# Substitutions in a nanobody against a YafQ family toxin

The target was a bacterial YafQ family toxin from a type II toxin-antitoxin system: MRKPSYTTQFQRDLRLQQRRGKDSDKLKQVLTALINEEPLAERHRDHPLKGNFKNRRECHIEPDWLLIYKLDEDKIIFERTGRHSDLFE

The starting binder was a nanobody of 121 residues: QWQLVESGGGLVQAGGSLRLSCTASGFTSSSDTMAWYRQTAGNEREWVAFIVGKRYRKYAKSVKGRFTISRDNAKNTVYLQMNSLKPEDTAVYYCATFDVLNFDSEPTIYWGQGTPVTVSS

A model of the two together, with the target as the first chain:
Amino acid sequence: MRKPSYTTQFQRDLRLQQRRGKDSDKLKQVLTALINEEPLAERHRDHPLKGNFKNRRECHIEPDWLLIYKLDEDKIIFERTGRHSDLFE
Amino acid sequence: QWQLVESGGGLVQAGGSLRLSCTASGFTSSSDTMAWYRQTAGNEREWVAFIVGKRYRKYAKSVKGRFTISRDNAKNTVYLQMNSLKPEDTAVYYCATFDVLNFDSEPTIYWGQGTPVTVSS
């Protein structure tokens, strides 16, 4: 079971998704699975990020709702969430 | 202020069924995460199932198709229906709650005291 932490930017990102009417329970169930070290279902397309995102992973809450996180030993750090355009502009 | 009380454990023959209950006092909302874990002697607690809100249920591979998690928010109670029990399901079962999006405090898992389940062959 991993120890979660949340960046300040993640918290701002989440508030934006909530203002857009996104279902926070959908995000919670993905976070809960990652914290418990359970493999995500195939539809979430969990994978390592390329290039400049060393040790980061990305998965899809919805097709254009991403979660970016970092694994560090027994910790999981939730860094960003939102649309592709929000995260990679 | 949180108290979680598990019940429904016991001795059952392989192939049998049990229904575990966990009642939360102090308050829980329908969007809180509730989970079941289990622990055998000498091992760490392993996740069994969780429920988020009313809709999102997940199960460990070892129990999927045999166990069902559900909740009754009017009673602040979460259930684990365990069917087709195997000797490998013998463990102490723990109810847990946490809110993965509560950033105002360090994330904390609140545990019940556990209810033992023994499945004999």

The site centered on the target's helical stretch from Ser24 to Asn36, flanked by Asp23 and Glu38. The nanobody's CDR2 lay along this helix, with framework residues at its far end. CDR3 reached across to target Met1, the strand residues Pro4 and Tyr6, and a second helix bearing Phe10, Gln11 and Leu14.

All structures and binding effects here were computed, and none was tested experimentally. Numbering runs sequentially along each chain, without an antibody scheme. Every substitution was made in the binder, starting from the best design so far, the incumbent.

1. The first variant combined Thr33→Arg in CDR1 with Tyr56→Lys in CDR2. Thr33 had grazed target Thr32, while Tyr56 had hydrogen-bonded to target Asp23 and rested against Asp25, Lys26 and Gln29. Set against the starting design, this was predicted to be a far weaker binder, and it was dropped. It could not be placed reliably on the target, so no new contacts were available to explain the loss.

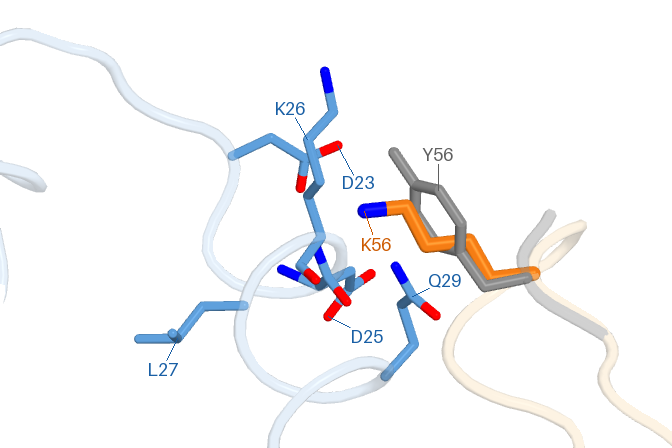
Tyr56→Lys, overlaid on the earlier pose, with the old side chain gray, the new one orange, and target Asp23, Asp25, Lys26, Leu27 and Gln29 blue. These views use one predicted model apiece and draw its polar contacts as dashes; the text follows the consensus of the predictions, so the two can differ.

2. Next came Tyr56→Phe, removing the hydroxyl that bonded to target Asp23, and Pro107→Leu, replacing a CDR3 contact with target Pro4. When both were introduced, the modeled complex was tighter, and this variant became the incumbent. Phe56 still lay against target Asp25, Lys26 and Gln29, while Leu107 reached Ile35 as well as Pro4. The extra nonpolar contact may have helped, although the pairing left the credit uncertain.

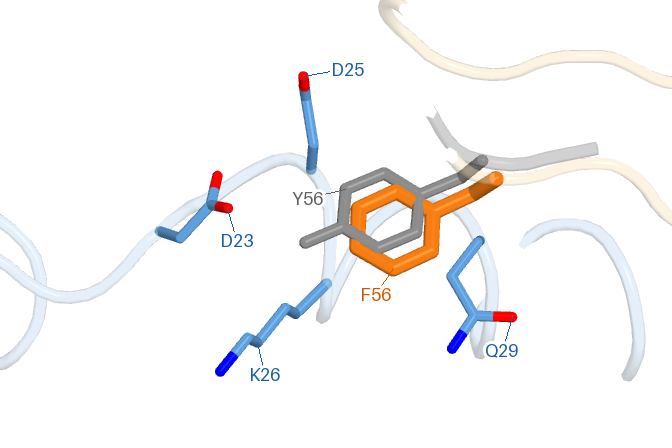
Tyr56→Phe beside target Asp23, Asp25, Lys26 and Gln29.

3. The binder was then modified through Ser31→Lys in CDR1 and Phe50→Gln in CDR2. Ser31 had made a backbone hydrogen bond with target Lys28, and Phe50 had covered target Gln29, Thr32 and Ala33. Predicted affinity fell sharply, and the incumbent stayed. Lys31 found no lasting partner, while Gln50 hydrogen-bonded to target Asn36. That bond was probably poor compensation for a ring lying across the helix, though the lysine may also have hurt.

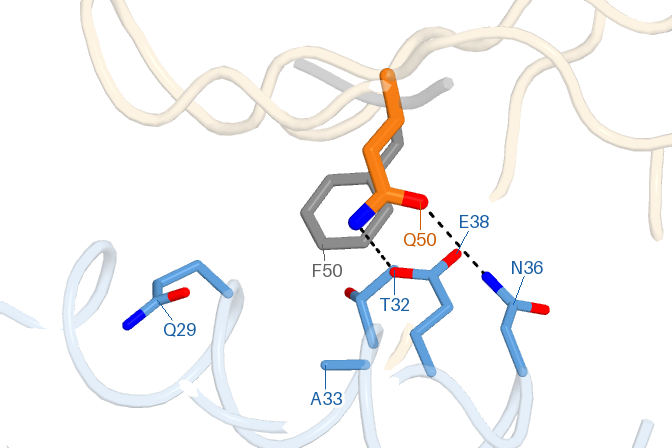
Phe50→Gln beside target Gln29, Thr32, Ala33, Asn36 and Glu38.

4. Phe98→Gln and Phe103→Ile replaced two CDR3 rings. The first had touched target Thr32, and the second Tyr6, Phe10, Gln11 and Leu14. With these made, the binder was expected to bind worse, so neither was kept. Gln98 only brushed target Met1, Thr32 and Asn36, and Ile103 retained Tyr6 and Gln11. Less buried nonpolar surface at either position could have accounted for the decline.

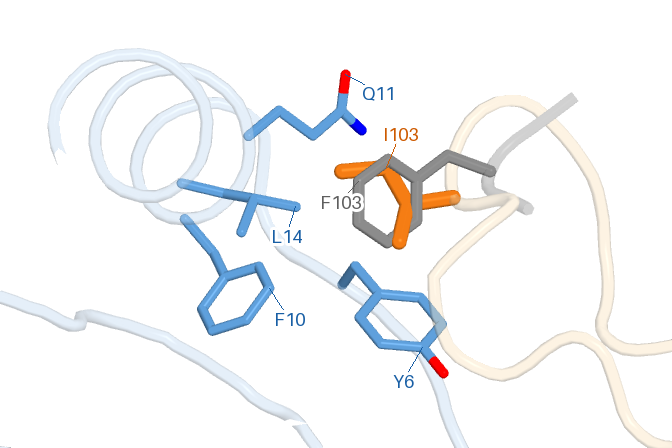
Phe103→Ile beside target Tyr6, Phe10, Gln11 and Leu14.

5. Ser31→Tyr changed the serine near target Lys28, and Val52→Tyr enlarged a CDR2 residue seated among target Asp25, Lys28 and Gln29. This variant was a much weaker predicted binder than the incumbent and was set aside. Tyr31 held no stable contact, and Tyr52 touched only Gln29. Binder Phe50 also lost target Gln29 and Ala33, and binder Phe56 lost Lys26, suggesting that added bulk had pushed CDR2 out of position.

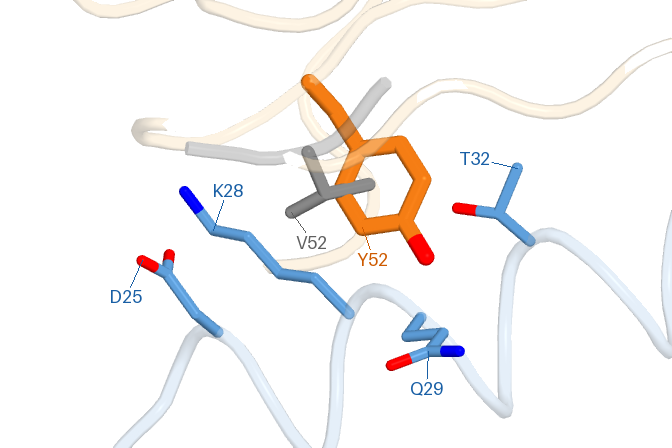
Val52→Tyr beside target Asp25, Lys28, Gln29 and Thr32.

6. Phe103→Thr alone put a small polar residue where the ring had met target Tyr6, Phe10, Gln11 and Leu14. When it was introduced, the computed complex was tighter, and the substitution was carried forward. Thr103 stayed against Tyr6 and Gln11 and gained a backbone hydrogen bond with Gln11, while binder Leu101 newly reached target Leu27. The smaller side chain plausibly let CDR3 settle into a better fit.

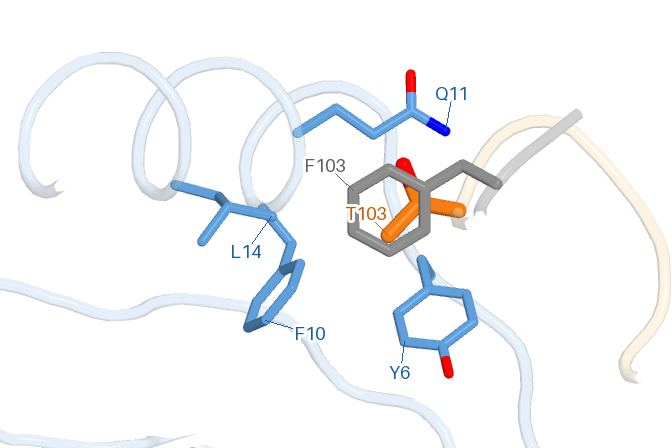
Phe103→Thr beside target Tyr6, Phe10, Gln11 and Leu14.

7. Through Phe56→Ser, the binder exchanged the ring lying over target Asp25, Lys26 and Gln29 for a short polar side chain. Its predicted affinity fell, and Phe56 was retained. Ser56 hydrogen-bonded to Gln29, but binder Val52 lost that residue, and the salt bridge from binder Arg55 to target Asp23 disappeared. The ring apparently both covered the helix and steadied its neighbors.

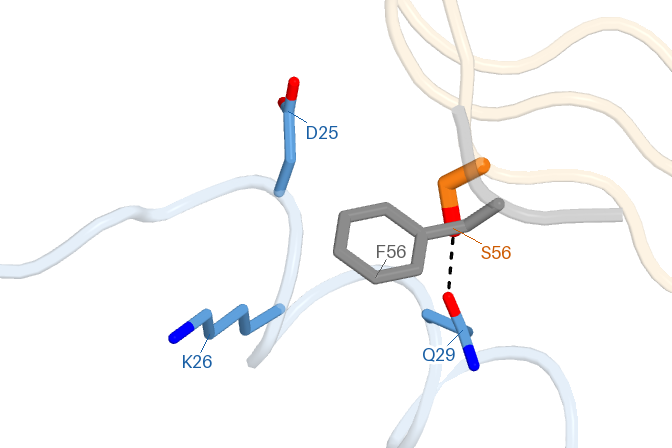
Phe56→Ser beside target Asp25, Lys26 and Gln29.

8. Lys58→Asn in CDR2 came with Phe98→Tyr in CDR3. Lys58 had sat near the positive charge of target Arg43, and Phe98 against target Thr32. With both made, the binder was predicted to bind better, giving a new incumbent. Asn58 lightly touched target Gln29 and Ala33, while Tyr98 kept Thr32, added Met1 and hydrogen-bonded to Asn36. Relief of charge repulsion, the added hydroxyl, or both could have produced the gain.

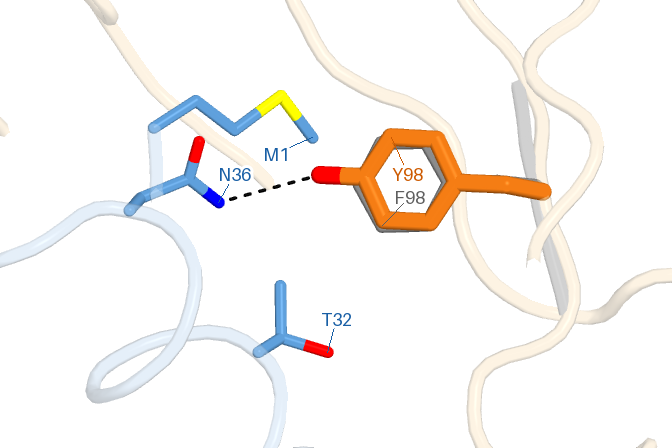
Phe98→Tyr beside target Met1, Thr32 and Asn36.

9. Phe50→Thr and Phe56→Val put small branched residues in place of CDR2 rings that together had spanned target Asp25, Lys26, Gln29, Thr32 and Ala33. Against the incumbent, this was a far weaker binder in the predictions and was discarded. Thr50 reached only Thr32, Val56 reached only Gln29, and binder Arg55 lost its bridge to target Asp23. The short side chains seemed unable to cover the same length of helix.

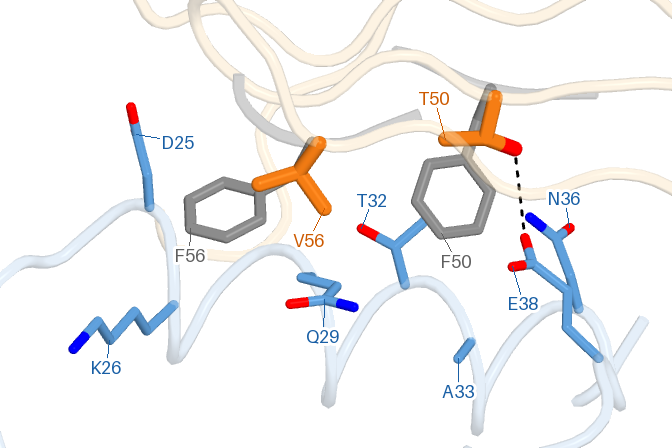
Phe50→Thr and Phe56→Val beside target Asp25, Lys26, Gln29, Thr32 and Ala33.

10. Phe50→Leu replaced the ring over target Gln29, Thr32 and Ala33, while Ile109→Val shortened a CDR3 residue touching target Met1. When they were introduced, the modeled complex was much weaker, and the incumbent stood. Val109 still met Met1, but Leu50 kept only Thr32, and binder Thr103 lost a contact it had by then made with target Phe10. Position 50 was the likelier cause, suggesting that hydrophobicity alone was insufficient there.

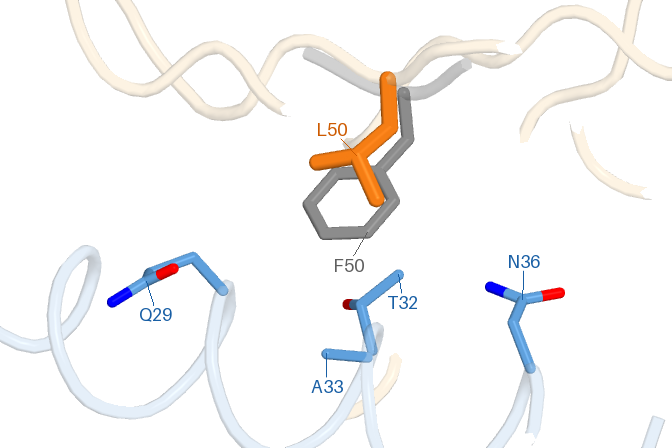
Phe50→Leu beside target Gln29, Thr32, Ala33 and Asn36.

11. The binder was next altered through Phe50→Met and Phe56→His, at the rings that covered the target helix on either side of Gln29. Computed affinity dropped steeply, and neither substitution survived. Met50 held target Gln29 and Thr32 without Ala33, and His56 held Asp25 and Gln29 without Lys26. Binder Arg55 also lost target Asp23, and binder Thr103 lost Phe10. A flexible chain and a smaller, polar ring appeared to mimic the phenylalanines only partly.

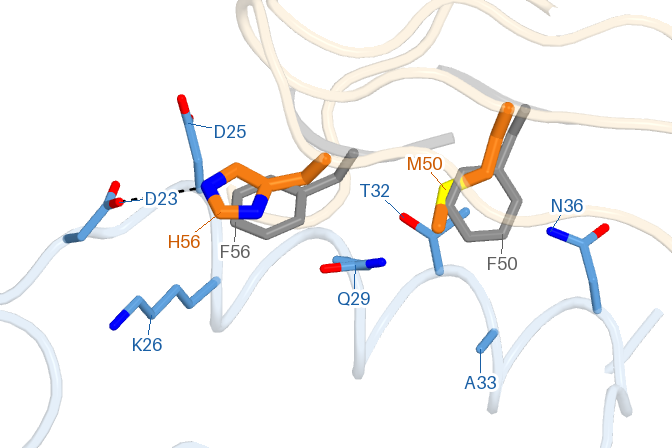
Phe56→His and Phe50→Met beside target Asp23, Asp25, Lys26, Gln29, Thr32 and Ala33.

12. Phe50→Lys placed a charge at the contact with target Gln29, Thr32 and Ala33, and Arg55→Tyr removed the one paired with target Asp23. With these made, the binder was expected to bind far worse, and both were rejected. Lys50 touched Thr32 and formed a salt bridge with target Glu38, while Tyr55 had no consistent partner. Binder Val100 and Leu101 gained contacts, but framework Tyr37 lost its hydrogen bond to target Asn36, and framework Trp47 lost Asn36 and Glu38. The new bridge apparently could not offset this disruption.

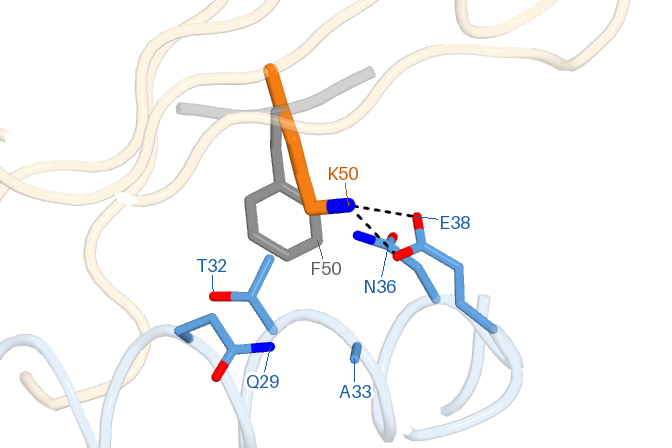
Phe50→Lys beside target Gln29, Thr32, Ala33, Asn36 and Glu38.

13. Tyr98→Ile was paired with Thr103→Ser. Tyr98 had engaged target Met1, Thr32 and Asn36, and Thr103 had engaged Tyr6, Phe10 and Gln11. This variant was predicted to be a much weaker binder than the incumbent, which remained. Ile98 made no persistent contact, Ser103 kept only the backbone bond with Gln11, and binder Val100 lost target Ile35. Either the tyrosine's reach or the threonine's methyl group, or both, may have mattered.

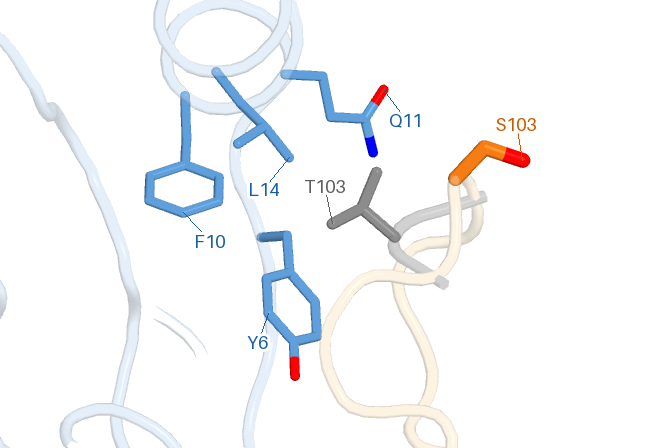
Thr103→Ser beside target Tyr6, Phe10, Gln11 and Leu14.

14. Val52→Ile lengthened the residue against target Asp25 and Lys28, and Thr103→Phe restored the original ring beside target Tyr6, Phe10 and Gln11. When both were introduced, the modeled complex was about as tight, leaving the incumbent in place. Ile52 added target Gln29, and binder Asn58 hydrogen-bonded to Glu38. Phe103 regained target Leu14 but gave up the backbone bond, and binder Leu101 lost Leu27. Gains in CDR2 may have balanced losses in CDR3.

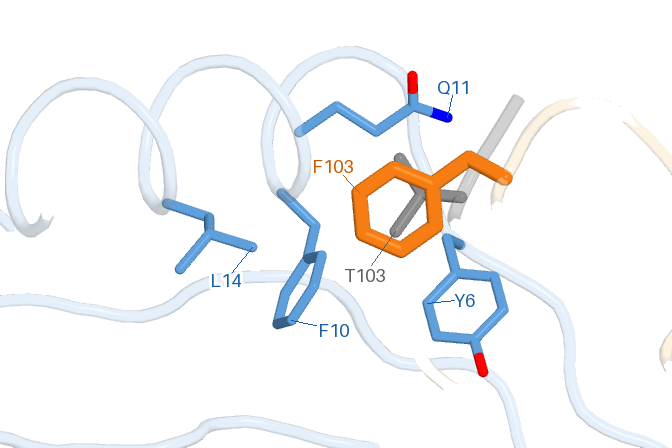
Thr103→Phe beside target Tyr6, Phe10, Gln11 and Leu14.

15. The binder was modified through Phe56→Tyr, at the ring over target Asp25, Lys26 and Gln29, and Tyr98→Ala, at the ring meeting target Met1, Thr32 and Asn36. Predicted affinity fell greatly, and the pair was dropped. Tyr56 preserved its ring contacts and bonded to target Asp23. Ala98 no longer engaged the target, and binder Val100 and Leu101 lost target Leu31 and Leu14, respectively. This pointed to the truncation at 98 as the probable cause.

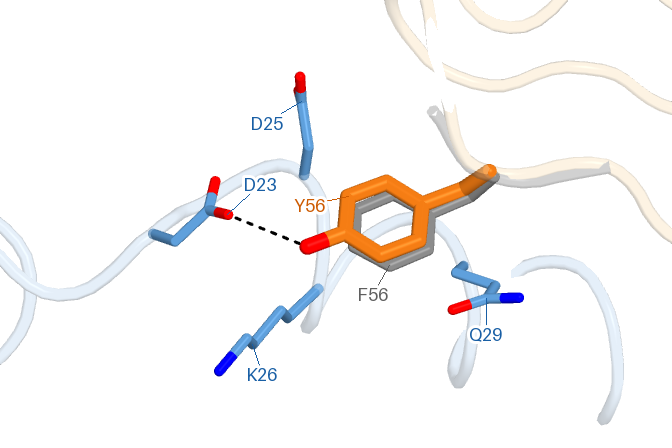
Phe56→Tyr beside target Asp23, Asp25, Lys26 and Gln29.

16. Asp32→Asn neutralized a CDR1 residue that formed a salt bridge with target Lys28 while lying near the like-charged Asp25. Alongside it, Tyr98→Pro replaced the partner of target Met1, Thr32 and Asn36. With these made, the binder was computed to bind much worse, so the incumbent held. Asn32 hydrogen-bonded to Asp25 and Lys28, but Pro98 lacked any stable contact. Losing the tyrosine again looked costly, and proline may also have strained the backbone.

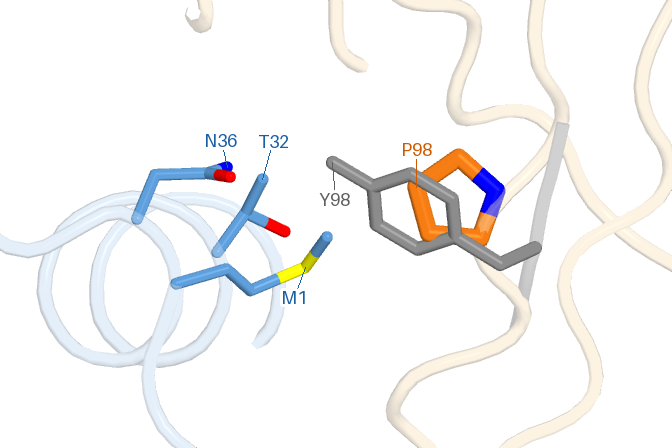
Tyr98→Pro beside target Met1, Thr32 and Asn36.

17. Phe56→Tyr was then made alone, adding a hydroxyl to the ring over target Asp25, Lys26 and Gln29. The variant was a roughly equivalent predicted binder, and the incumbent kept Phe56. Tyr56 maintained those contacts and bonded to target Asp23, while binder Thr103 lost target Phe10. The hydroxyl thus seemed to bring little net benefit. This further implicated Ala98 in variant 15 and suggested that Leu107 had helped variant 2, though in a different background.

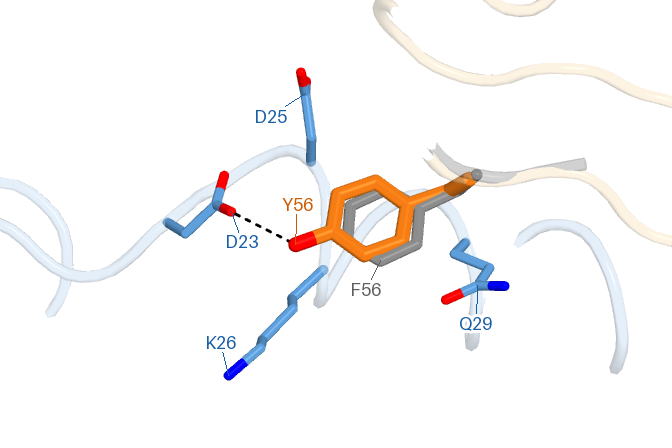
Phe56→Tyr with target Asp23, Asp25, Lys26 and Gln29.

18. Asp32→Tyr replaced the charge near target Asp25 and Lys28, and Ile109→Val trimmed the residue against target Met1. When they were introduced, predicted binding was essentially unchanged, and neither was adopted. Val109 kept Met1, while Tyr32 made no lasting contact. Losing the attraction to Lys28 may have been offset by losing the repulsion from Asp25. The apparent tolerance of Val109 also supported Leu50 as the main problem in variant 10.

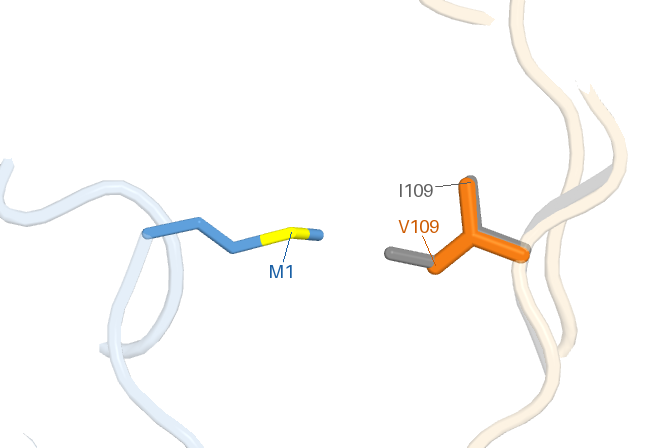
Ile109→Val beside target Met1.

The best design overall was variant 8, carrying Tyr56→Phe, Lys58→Asn, Phe98→Tyr, Phe103→Thr and Pro107→Leu. It was predicted to bind far better than the starting nanobody, with a confidently modeled interface.

Its sequence was: QWQLVESGGGLVQAGGSLRLSCTASGFTSSSDTMAWYRQTAGNEREWVAFIVGKRFRNYAKSVKGRFTISRDNAKNTVYLQMNSLKPEDTAVYYCATYDVLNTDSELTIYWGQGTPVTVSS

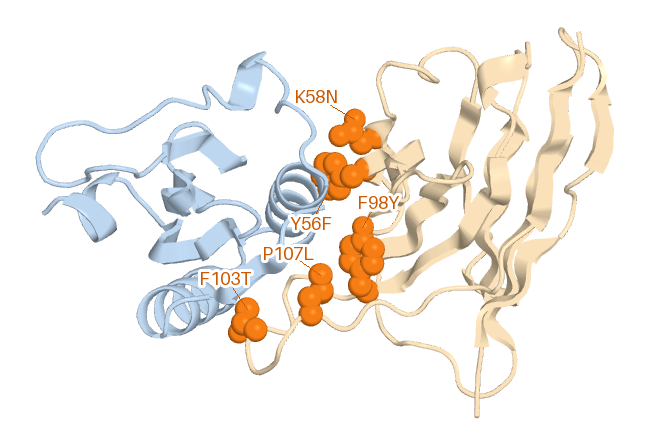
The final complex, with the target pale blue, the binder pale orange and side chains differing from the start shown as orange spheres.

Above all, the predictions favored aromatic coverage of the target helix from Asp25 to Asn36. In the binder, that meant phenylalanine at 50, phenylalanine or tyrosine at 56, and tyrosine at 98, within hydrogen-bonding reach of target Asn36. Around these rings, the favored design had a compact aliphatic residue at 52, Arg55 paired with target Asp23, and a neutral residue at 58. Framework Tyr37 and Trp47 held the end of the helix.

In CDR3, the predictions favored threonine at 103, which combined side-chain contact with a backbone bond to target Gln11, and probably leucine at 107, beside target Pro4. Binder Asp99 paired with target Lys28, and binder Val100 and Leu101 covered nearby nonpolar residues, though these positions were never varied. Binder positions 32 and 109 appeared more permissive.

The changes to avoid, by these predictions, were nonaromatic residues at binder positions 50 and 98, small ones at 56, and probably a bulky ring at 52, although most of that evidence came from paired substitutions. Along this helix, a new hydrogen bond or salt bridge never rescued a variant that had given up a ring.